The target is a DUF6908 domain-containing protein from Halorientalis persicus.

Target sequence: MQFPMGTIRQILAAHGIDSIDDLEVNDPVTVSPPAFEDLTIERIGDDLVAVGHYYIQRGDQMCDPEITFKETDDRWRPVEYIHHPLGKQRFDESGLMEVQQFISSWDSRLEKQGFVRAAEQDANSGEEQS

Starting antibody Fv, numbered sequentially along each chain: VH: EVQLVESGGGLIQPGGSLRLSCVVSGFSVNFHAMSWIRQAPGKGLEWVSVIDPIGDTDYADSVKGRFTISRDSSQNTLYLQMNSLRAEDTAVYYCARIKFFDIAWGQGTLVTVSS VL: DIQMTQSPSPLSASVGDRVTITCQASQDIGNRLNWYQQKPGKAPKLLIHDADSLQAGVPSRFSGSGSGTDFTFTISSLQPEDIATYYCQQRKDSPLTFGGGTKVEIK

Predicted structure:
């Protein structure tokens, strides 16, 4: 079975990113649909990808929320959850089972809200420049 | 447009139970922190309970063990189950969405606990 | 729980006066403090977030300052429409507790 965040894969593919190795560390992909909060996908370590909605507070990036995935053999395991509005953080290297239902709902909602289409429009604008 | 509409308030005797509902629109109830906040007549605001996106809950000490926050994402509804009600639980109960550092409030529903 | 102590309560002032409300947290909350305005029969309205950041559409006569444990909310020139109760709220840790409120009245 493919990665449970299938919408994230489609967003990355629209940017020419087929695997985590195609992402540079600290070089995020941000998708900004007109009616919804920005979604950011960022490689933060060799096998770590953070996915979240963020805002800036006095120069600091704040998470609402962020899920960090550990990638092994093209599978993404959630290992960290950060929710700054309530000051919450959870970490489990073996996998955060309590976030699975949220991830599934989030993936479906991102697709319905047009994040793939927004990512495709971003890629088309970049192609015109290159 | 973001809307939060509370219902289920009313007059109840001490020791009774009541369930409040908050139907939300313009966002999904499970993608943001959701909270109940109450205000006794002529008094200040008191935080009651919160549920975060992954389902973690927390309660004010004054209601812990008696109140339960929950949600149903298929009905886009937040709930507050209130058991063993006391006179000091008399208040307007507001449903609230916590997003980033903003709070969106409902209009409130009145709960009166009186013999 | 983090306790929030707000003063004065109540407060009477004349139109045009500078109004100052203070809020003190029982422990360091950084700048994780909001200010709300509540008019009778209405839900509270957010005016200032993160101690000093004004919400869009809020008049510039409202301001906030402070960090750590001591915070100040100011109305530079009180207007008749500013009659309301004002609350601080900490957003550092759950439960997200409120101050006791300051009812502002016109003399």
């Amino acid at each position: 079975m493919q990665f449970p965040m299938g919408t994230i894969r489609q967003i990355l593919a629209a940017h020419g990113i087929d695997s985590i190795d195609d992402l540079e560390v600290n070089d995020p992909v941000t998708v900004s649909p007109p009616a919804f909060e920005d979604l950011t996908i960022e490689r933060i370590g060799d096998d770590l990808v953070a996915v979240g909605h963020y805002y800036i507070q006095r120069g600091d990036q704040m998470c609402d929320p962020e899920i960090t995935f550990k990638e092994t053999d093209d599978r993404w395991r959630p290992v960290e959850y950060i929710h700054h509005p309530l000051g919450k953080q959870r970490f489990d290297e073996s996998g955060l089972m309590e976030v699975q239902q949220f991830i599934s709902s989030w993936d479906s909602r991102l697709e319905k809200q047009g994040f793939v289409r927004a990512a495709e429009q971003d890629a088309n604008s970049g192609e015109e420049q290159s | 447009e973001v809307q939060l509409v509370e219902s289920g308030g009313g007059l109840i005797q001490p020791g009774g139970s009541l369930r409040l509902s908050c139907v939300v629109s313009g966002f999904s109830v499970n993608f943001h922190a959701m909270s109940w906040i109450r205000q006794a007549p002529g008094k200040g605001l008191e935080w009651v309970s919160v549920i975060d996106p992954i389902g973690d809950t927390d309660y004010a000490d004054s209601v812990k063990g008696r109140f339960t926050i929950s949600r149903d994402s298929s009905q886009n509804t937040l709930y507050l189950q209130m058991n063993s009600l006391r006179a000091e639980d008399t208040a307007v109960y507001y449903c609230a969405r916590i997003k980033f550092f903003d709070i969106a409030w409902g209009q409130g529903t009145l709960v009166t606990v009186s013999s | 729980d983090i306790q929030m102590t707000q003063s004065p309560s109540p407060l009477s002032a004349s139109v045009g006066d500078r109004v100052t409300i203070t809020c003190q947290a029982s422990q360091d909350i950084g700048n994780r403090l909001n200010w709300y305005q509540q008019k009778p029969g209405k839900a509270p309205k957010l005016l200032i977030h993160d101690a000093d950041s004004l919400q869009a559409g809020v008049p510039s006569r409202f301001s906030g300052s402070g960090s750590g444990t001591d915070f100040t909310f100011t109305i530079s020139s009180l207007q008749p429409e500013d009659i309301a109760t004002y609350y601080c709220q900490q957003r550092k840790d759950s439960p997200l507790t409120f101050g006791g409120g300051t009812k502002v009245e016109i003399k």

Every structure and effect described here comes from computational prediction, and none from a binding measurement.

The first mutant carries VH P53L, in CDR-H2, and the predicted effect is positive. Proline packs against the target's H83 and F102; leucine keeps both partners and also reaches P65. The longer nonpolar side chain probably fills this ring-lined site more completely. The gain comes despite losses elsewhere: VH D52 gives up its hydrogen bond to target Y81, and VL N31 its contacts with target Q57 and R58. This mutant becomes the parent.

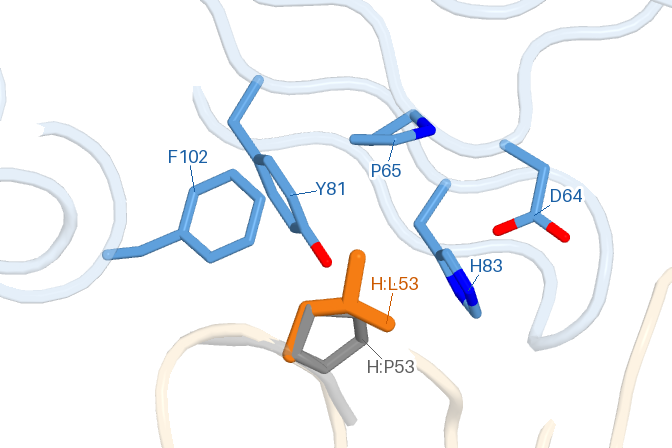
VH P53L near target P65, H83 and F102, with the old side chain in gray, the new one in orange and target residues in blue. These views use one predicted model apiece and draw its polar contacts as dashes; a bond that most other predictions lack is treated as absent in the text.

VL R32Y, in CDR-L1, leaves the score essentially level. Arginine donates a hydrogen bond to the backbone of target H84, whereas tyrosine lies against target Q57 and M62, and the neighboring VL N31 regains contact with R58. The new packing seems to offset the lost bond and no more. The parent keeps R32.

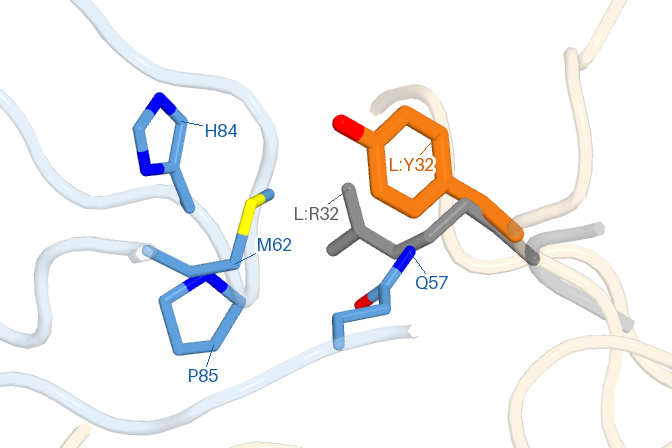
VL R32Y with target Q57, M62, H84 and P85.

With VH I98R, in CDR-H3, the predicted effect is strongly negative. Isoleucine rests against the target's L86, but the mutant cannot be placed on the target with confidence, so there are no new contacts to read. A long, charged side chain is plausibly hard to accommodate beside that leucine. I98 stays.

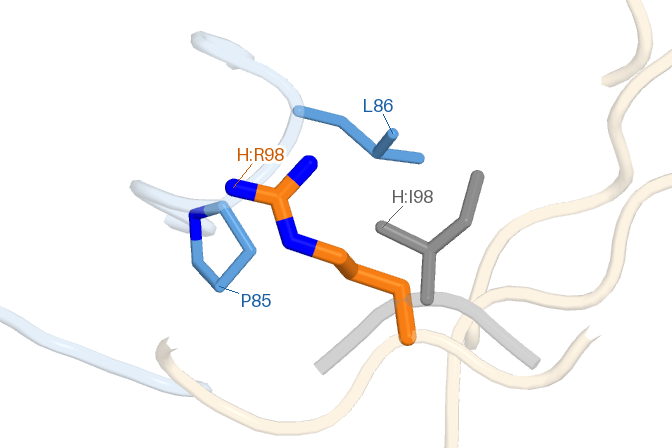
VH I98R beside target P85 and L86.

A mutant combining VH S28D, VL N31Y and VL L96H is superior by the score. In CDR-H1, S28 only grazes target R109, while aspartate forms a salt bridge with it. In CDR-L1, a marginal contact between N31 and target Q57 gives way to a tyrosine lying against R58, an arrangement that suits an aromatic ring and a flat guanidinium group. In CDR-L3, histidine packs on target L86 as leucine did. The gain cannot be divided among the changes, and all three pass into the new parent.

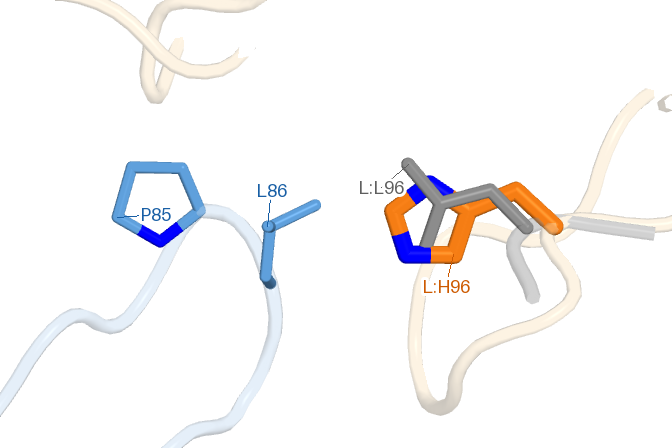
VL L96H with target P85 and L86.

VL D50L, in CDR-L2, proves inferior by the score. The aspartate position makes hydrogen bonds with target Q57 and, through a backbone group, with R58. Leucine retains only a packing contact with Q57. This polar, positively charged edge of the target appears to suit a carboxylate better than a hydrocarbon of similar size, and D50 is retained.

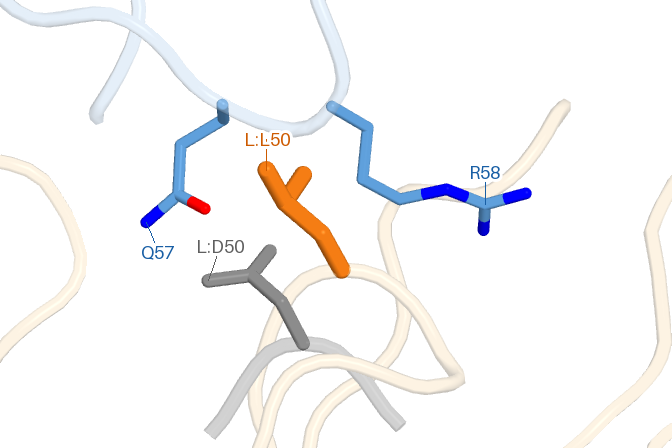
VL D50L with target Q57 and R58.

For VH F31M, A33R and F100T together, the predicted effect is sharply negative. In the parent, F31 of CDR-H1 lies on the target helix bearing F102, S105, W106 and R109, and A33 touches target L86. F100 of CDR-H3 spreads over target Y55, Q57, M62, H84 and P85, with a backbone hydrogen bond to D64. The mutant yields no reliable complex. It removes two aromatic rings and puts a bulky charge beside L86, and any of these could be responsible. None is adopted.

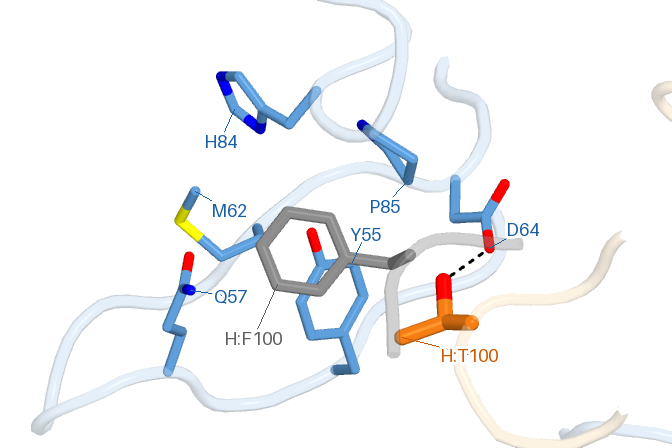
VH F100T with target Y55, Q57, M62, D64, H84 and P85.

The CDR-H2 mutant VH D52F is far inferior to the parent by the score. Aspartate sits at the fringe of target Y81, L86 and K88, while phenylalanine presses against L86 and K88. VL R91 also comes to touch L86, but VH V50 loses that contact and VH F100 loses its backbone hydrogen bond to target D64. The ring probably crowds the site and shifts its neighbors, besides removing a negative charge near K88. The parent is unchanged.

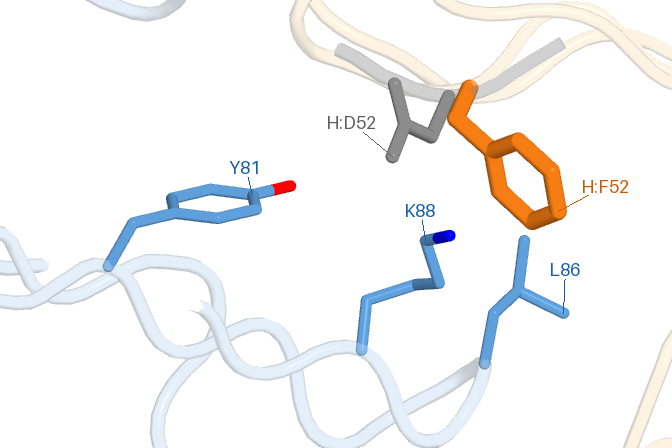
VH D52F among target Y81, L86 and K88.

Combining VH D56Q, VH K99H and VL Y31W has a neutral predicted effect. In CDR-H2, glutamine gives up the salt bridge to target R90 and merely brushes K88, R90 and E98. In CDR-H3, histidine replaces the lysine's salt bridge to target E37 with a hydrogen bond and packing. Tryptophan extends the tyrosine's contact with target R58 to Q57 and M62. Broader packing may be compensating for lost ion pairs, though each change could also matter little. None is carried forward.

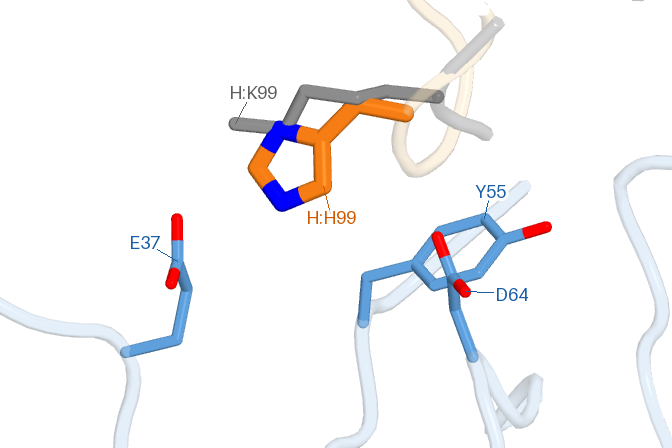
VH K99H with target E37, Y55 and D64.

VH F100K has a positive predicted effect. Of the phenylalanine's broad packing on target Y55, Q57, M62, H84 and P85, lysine keeps only Y55, and the backbone hydrogen bond to D64 also goes. In exchange, its amino group forms salt bridges with target E37 and D64. Matching this acidic pair is apparently worth more than the surface the ring covers. The lysine mutant takes over as parent.

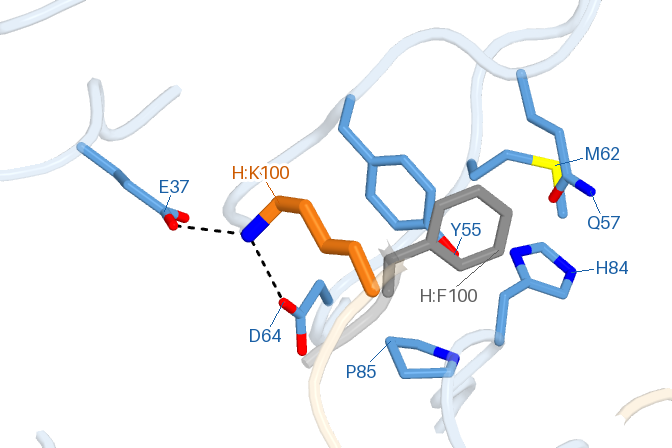
VH F100K with target E37, Y55, Q57, M62, D64, H84 and P85.

By the score, VH F31L is on a par with the parent. Leucine meets the same target residues as phenylalanine: F102, S105, W106 and R109. This helix face therefore seems to accept a sizable nonpolar side chain without requiring an aromatic one. With nothing gained, F31 remains.

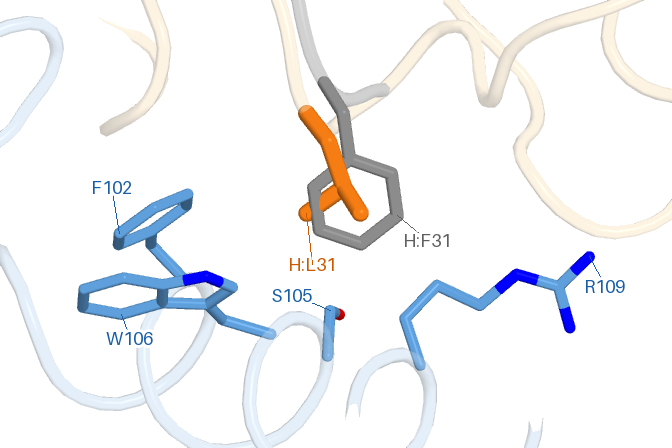
VH F31L against target F102, S105, W106 and R109.

VH I98K is heavily inferior by the score. In the current parent, isoleucine makes only glancing contact with target P85 and L86, yet with lysine the binding position becomes uncertain, as it does with arginine. The likely problem is a charge in a nonpolar spot, or a disturbance of the base of CDR-H3, more than the loss of so slight a contact. The change is dropped.

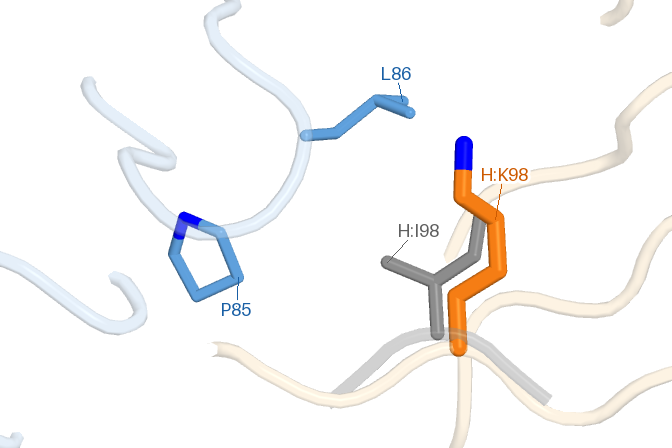
VH I98K, laid onto the earlier design's pose, beside target P85 and L86.

The predicted effect of VH D28N is negative. Aspartate is by now only marginally in touch with target R109, as is asparagine, and the one new contact is VH K100 packing on target E37. The contacts do not explain the decline. Since the side chains are nearly the same shape, longer-range attraction between the carboxylate and R109 is a reasonable guess. D28 is kept.

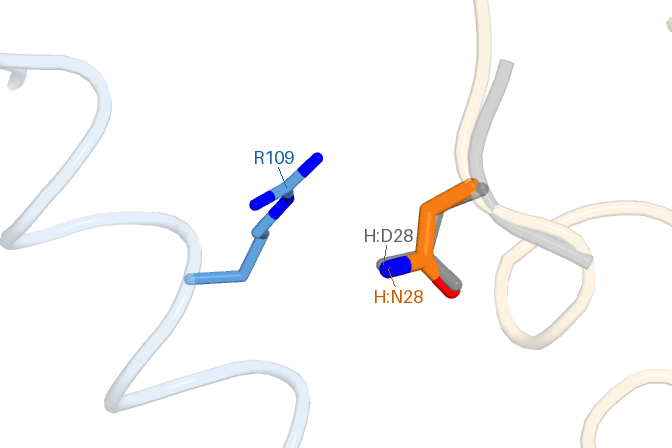
VH D28N near target R109.

VH L53Q also comes out inferior by the score. Glutamine keeps the leucine's packing on target P65 and F102 and forms hydrogen bonds with D64, Y81 and H83. In addition, VH D52 recovers its bond to Y81 and VH K100 packs on D64. These bonds may fail to repay the cost of stripping water from an amide, which would fit the better showing of leucine over both glutamine and proline. The parent holds on to L53.

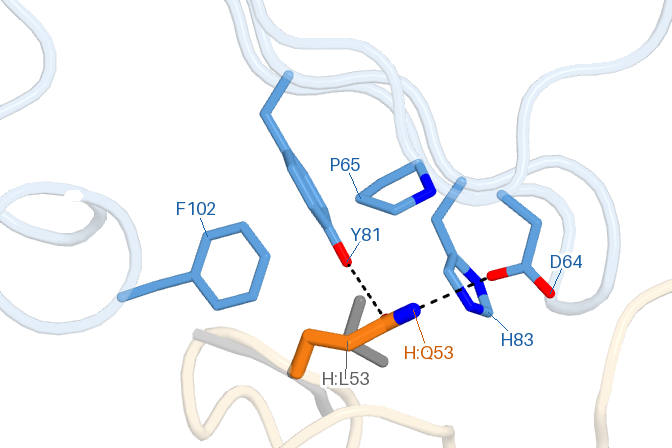
VH L53Q with target D64, P65, Y81, H83 and F102.

For VH A33I, the predicted effect is negative. Isoleucine adds target H83 to the alanine's contact with L86, while VH D28 packs on target R109 and VH K100 on D64. However, VL R91 loses its hydrogen bond to the backbone of target P85. The branched side chain may nudge this target loop out of its fit between VH and VL. Alanine stays.

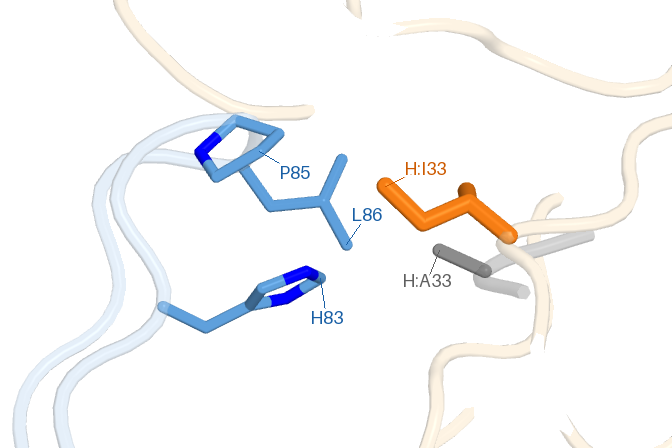
VH A33I with target H83, P85 and L86.

A mutant with VH I98V, VH K100F and VL D50N is markedly inferior by the score. Valine, like isoleucine, just skims target P85 and L86. Phenylalanine restores packing on target Q57, M62, H84 and P85, but forfeits the salt bridges to E37 and D64 and the contact with Y55. Asparagine preserves packing on target Q57 and the backbone hydrogen bond with R58, while losing the hydrogen bond to Q57 and the salt bridge to R58. The lost ion pairs are a likely cause, in line with the single changes at VH 100 and VL 50, although the share of each change is unknown. None is retained.

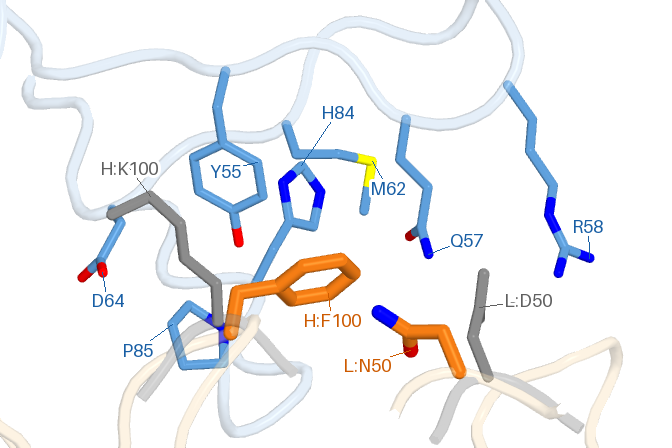
VH K100F and VL D50N with target Y55, Q57, R58, M62, D64, H84 and P85.

The best design overall is thus the parent carrying VH S28D, P53L and F100K with VL N31Y and L96H. It is far superior to the starting Fv by the score, and its interface is predicted with confidence.

Final sequence: VH: EVQLVESGGGLIQPGGSLRLSCVVSGFDVNFHAMSWIRQAPGKGLEWVSVIDLIGDTDYADSVKGRFTISRDSSQNTLYLQMNSLRAEDTAVYYCARIKKFDIAWGQGTLVTVSS VL: DIQMTQSPSPLSASVGDRVTITCQASQDIGYRLNWYQQKPGKAPKLLIHDADSLQAGVPSRFSGSGSGTDFTFTISSLQPEDIATYYCQQRKDSPHTFGGGTKVEIK

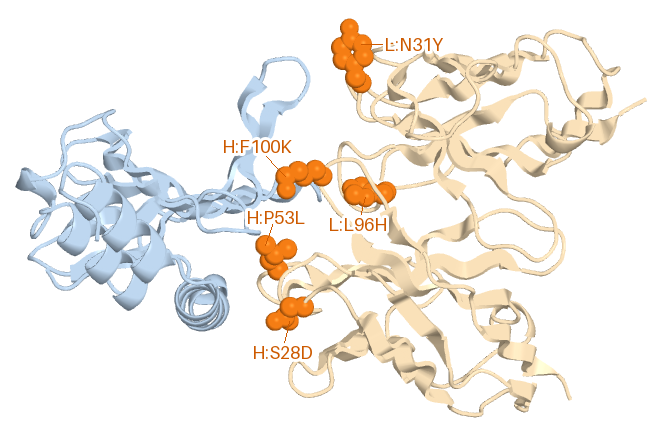
The final complex, with the target in pale blue, the binder in pale orange and side chains that differ from the start as orange spheres.

For this target, the predictions favor a nonpolar center flanked by complementary charges. Phenylalanine or leucine at VH 31, leucine at VH 53 and isoleucine at VH 54 cover the surface around target F102. Lysine at VH 100 pairs with target E37 and D64, while VH F101 lies on Y55 and Q57. Target R58 is met by VL D50, D52 and Y31, and target K88 and R90 by VH D56. Near target R109, aspartate at VH 28 is preferred to asparagine.

The target loop from H84 to L86 is held by packing from VH A33 and V50, and by hydrogen bonds to its backbone from VL R32, R91, S94 and H96. The predictions argue against added bulk at VH 33 or 52, a positive charge at VH 98, a polar amide at VH 53 and loss of the carboxylate at VL 50. They favor side chains that match the local charge and available space over those that simply make more contacts.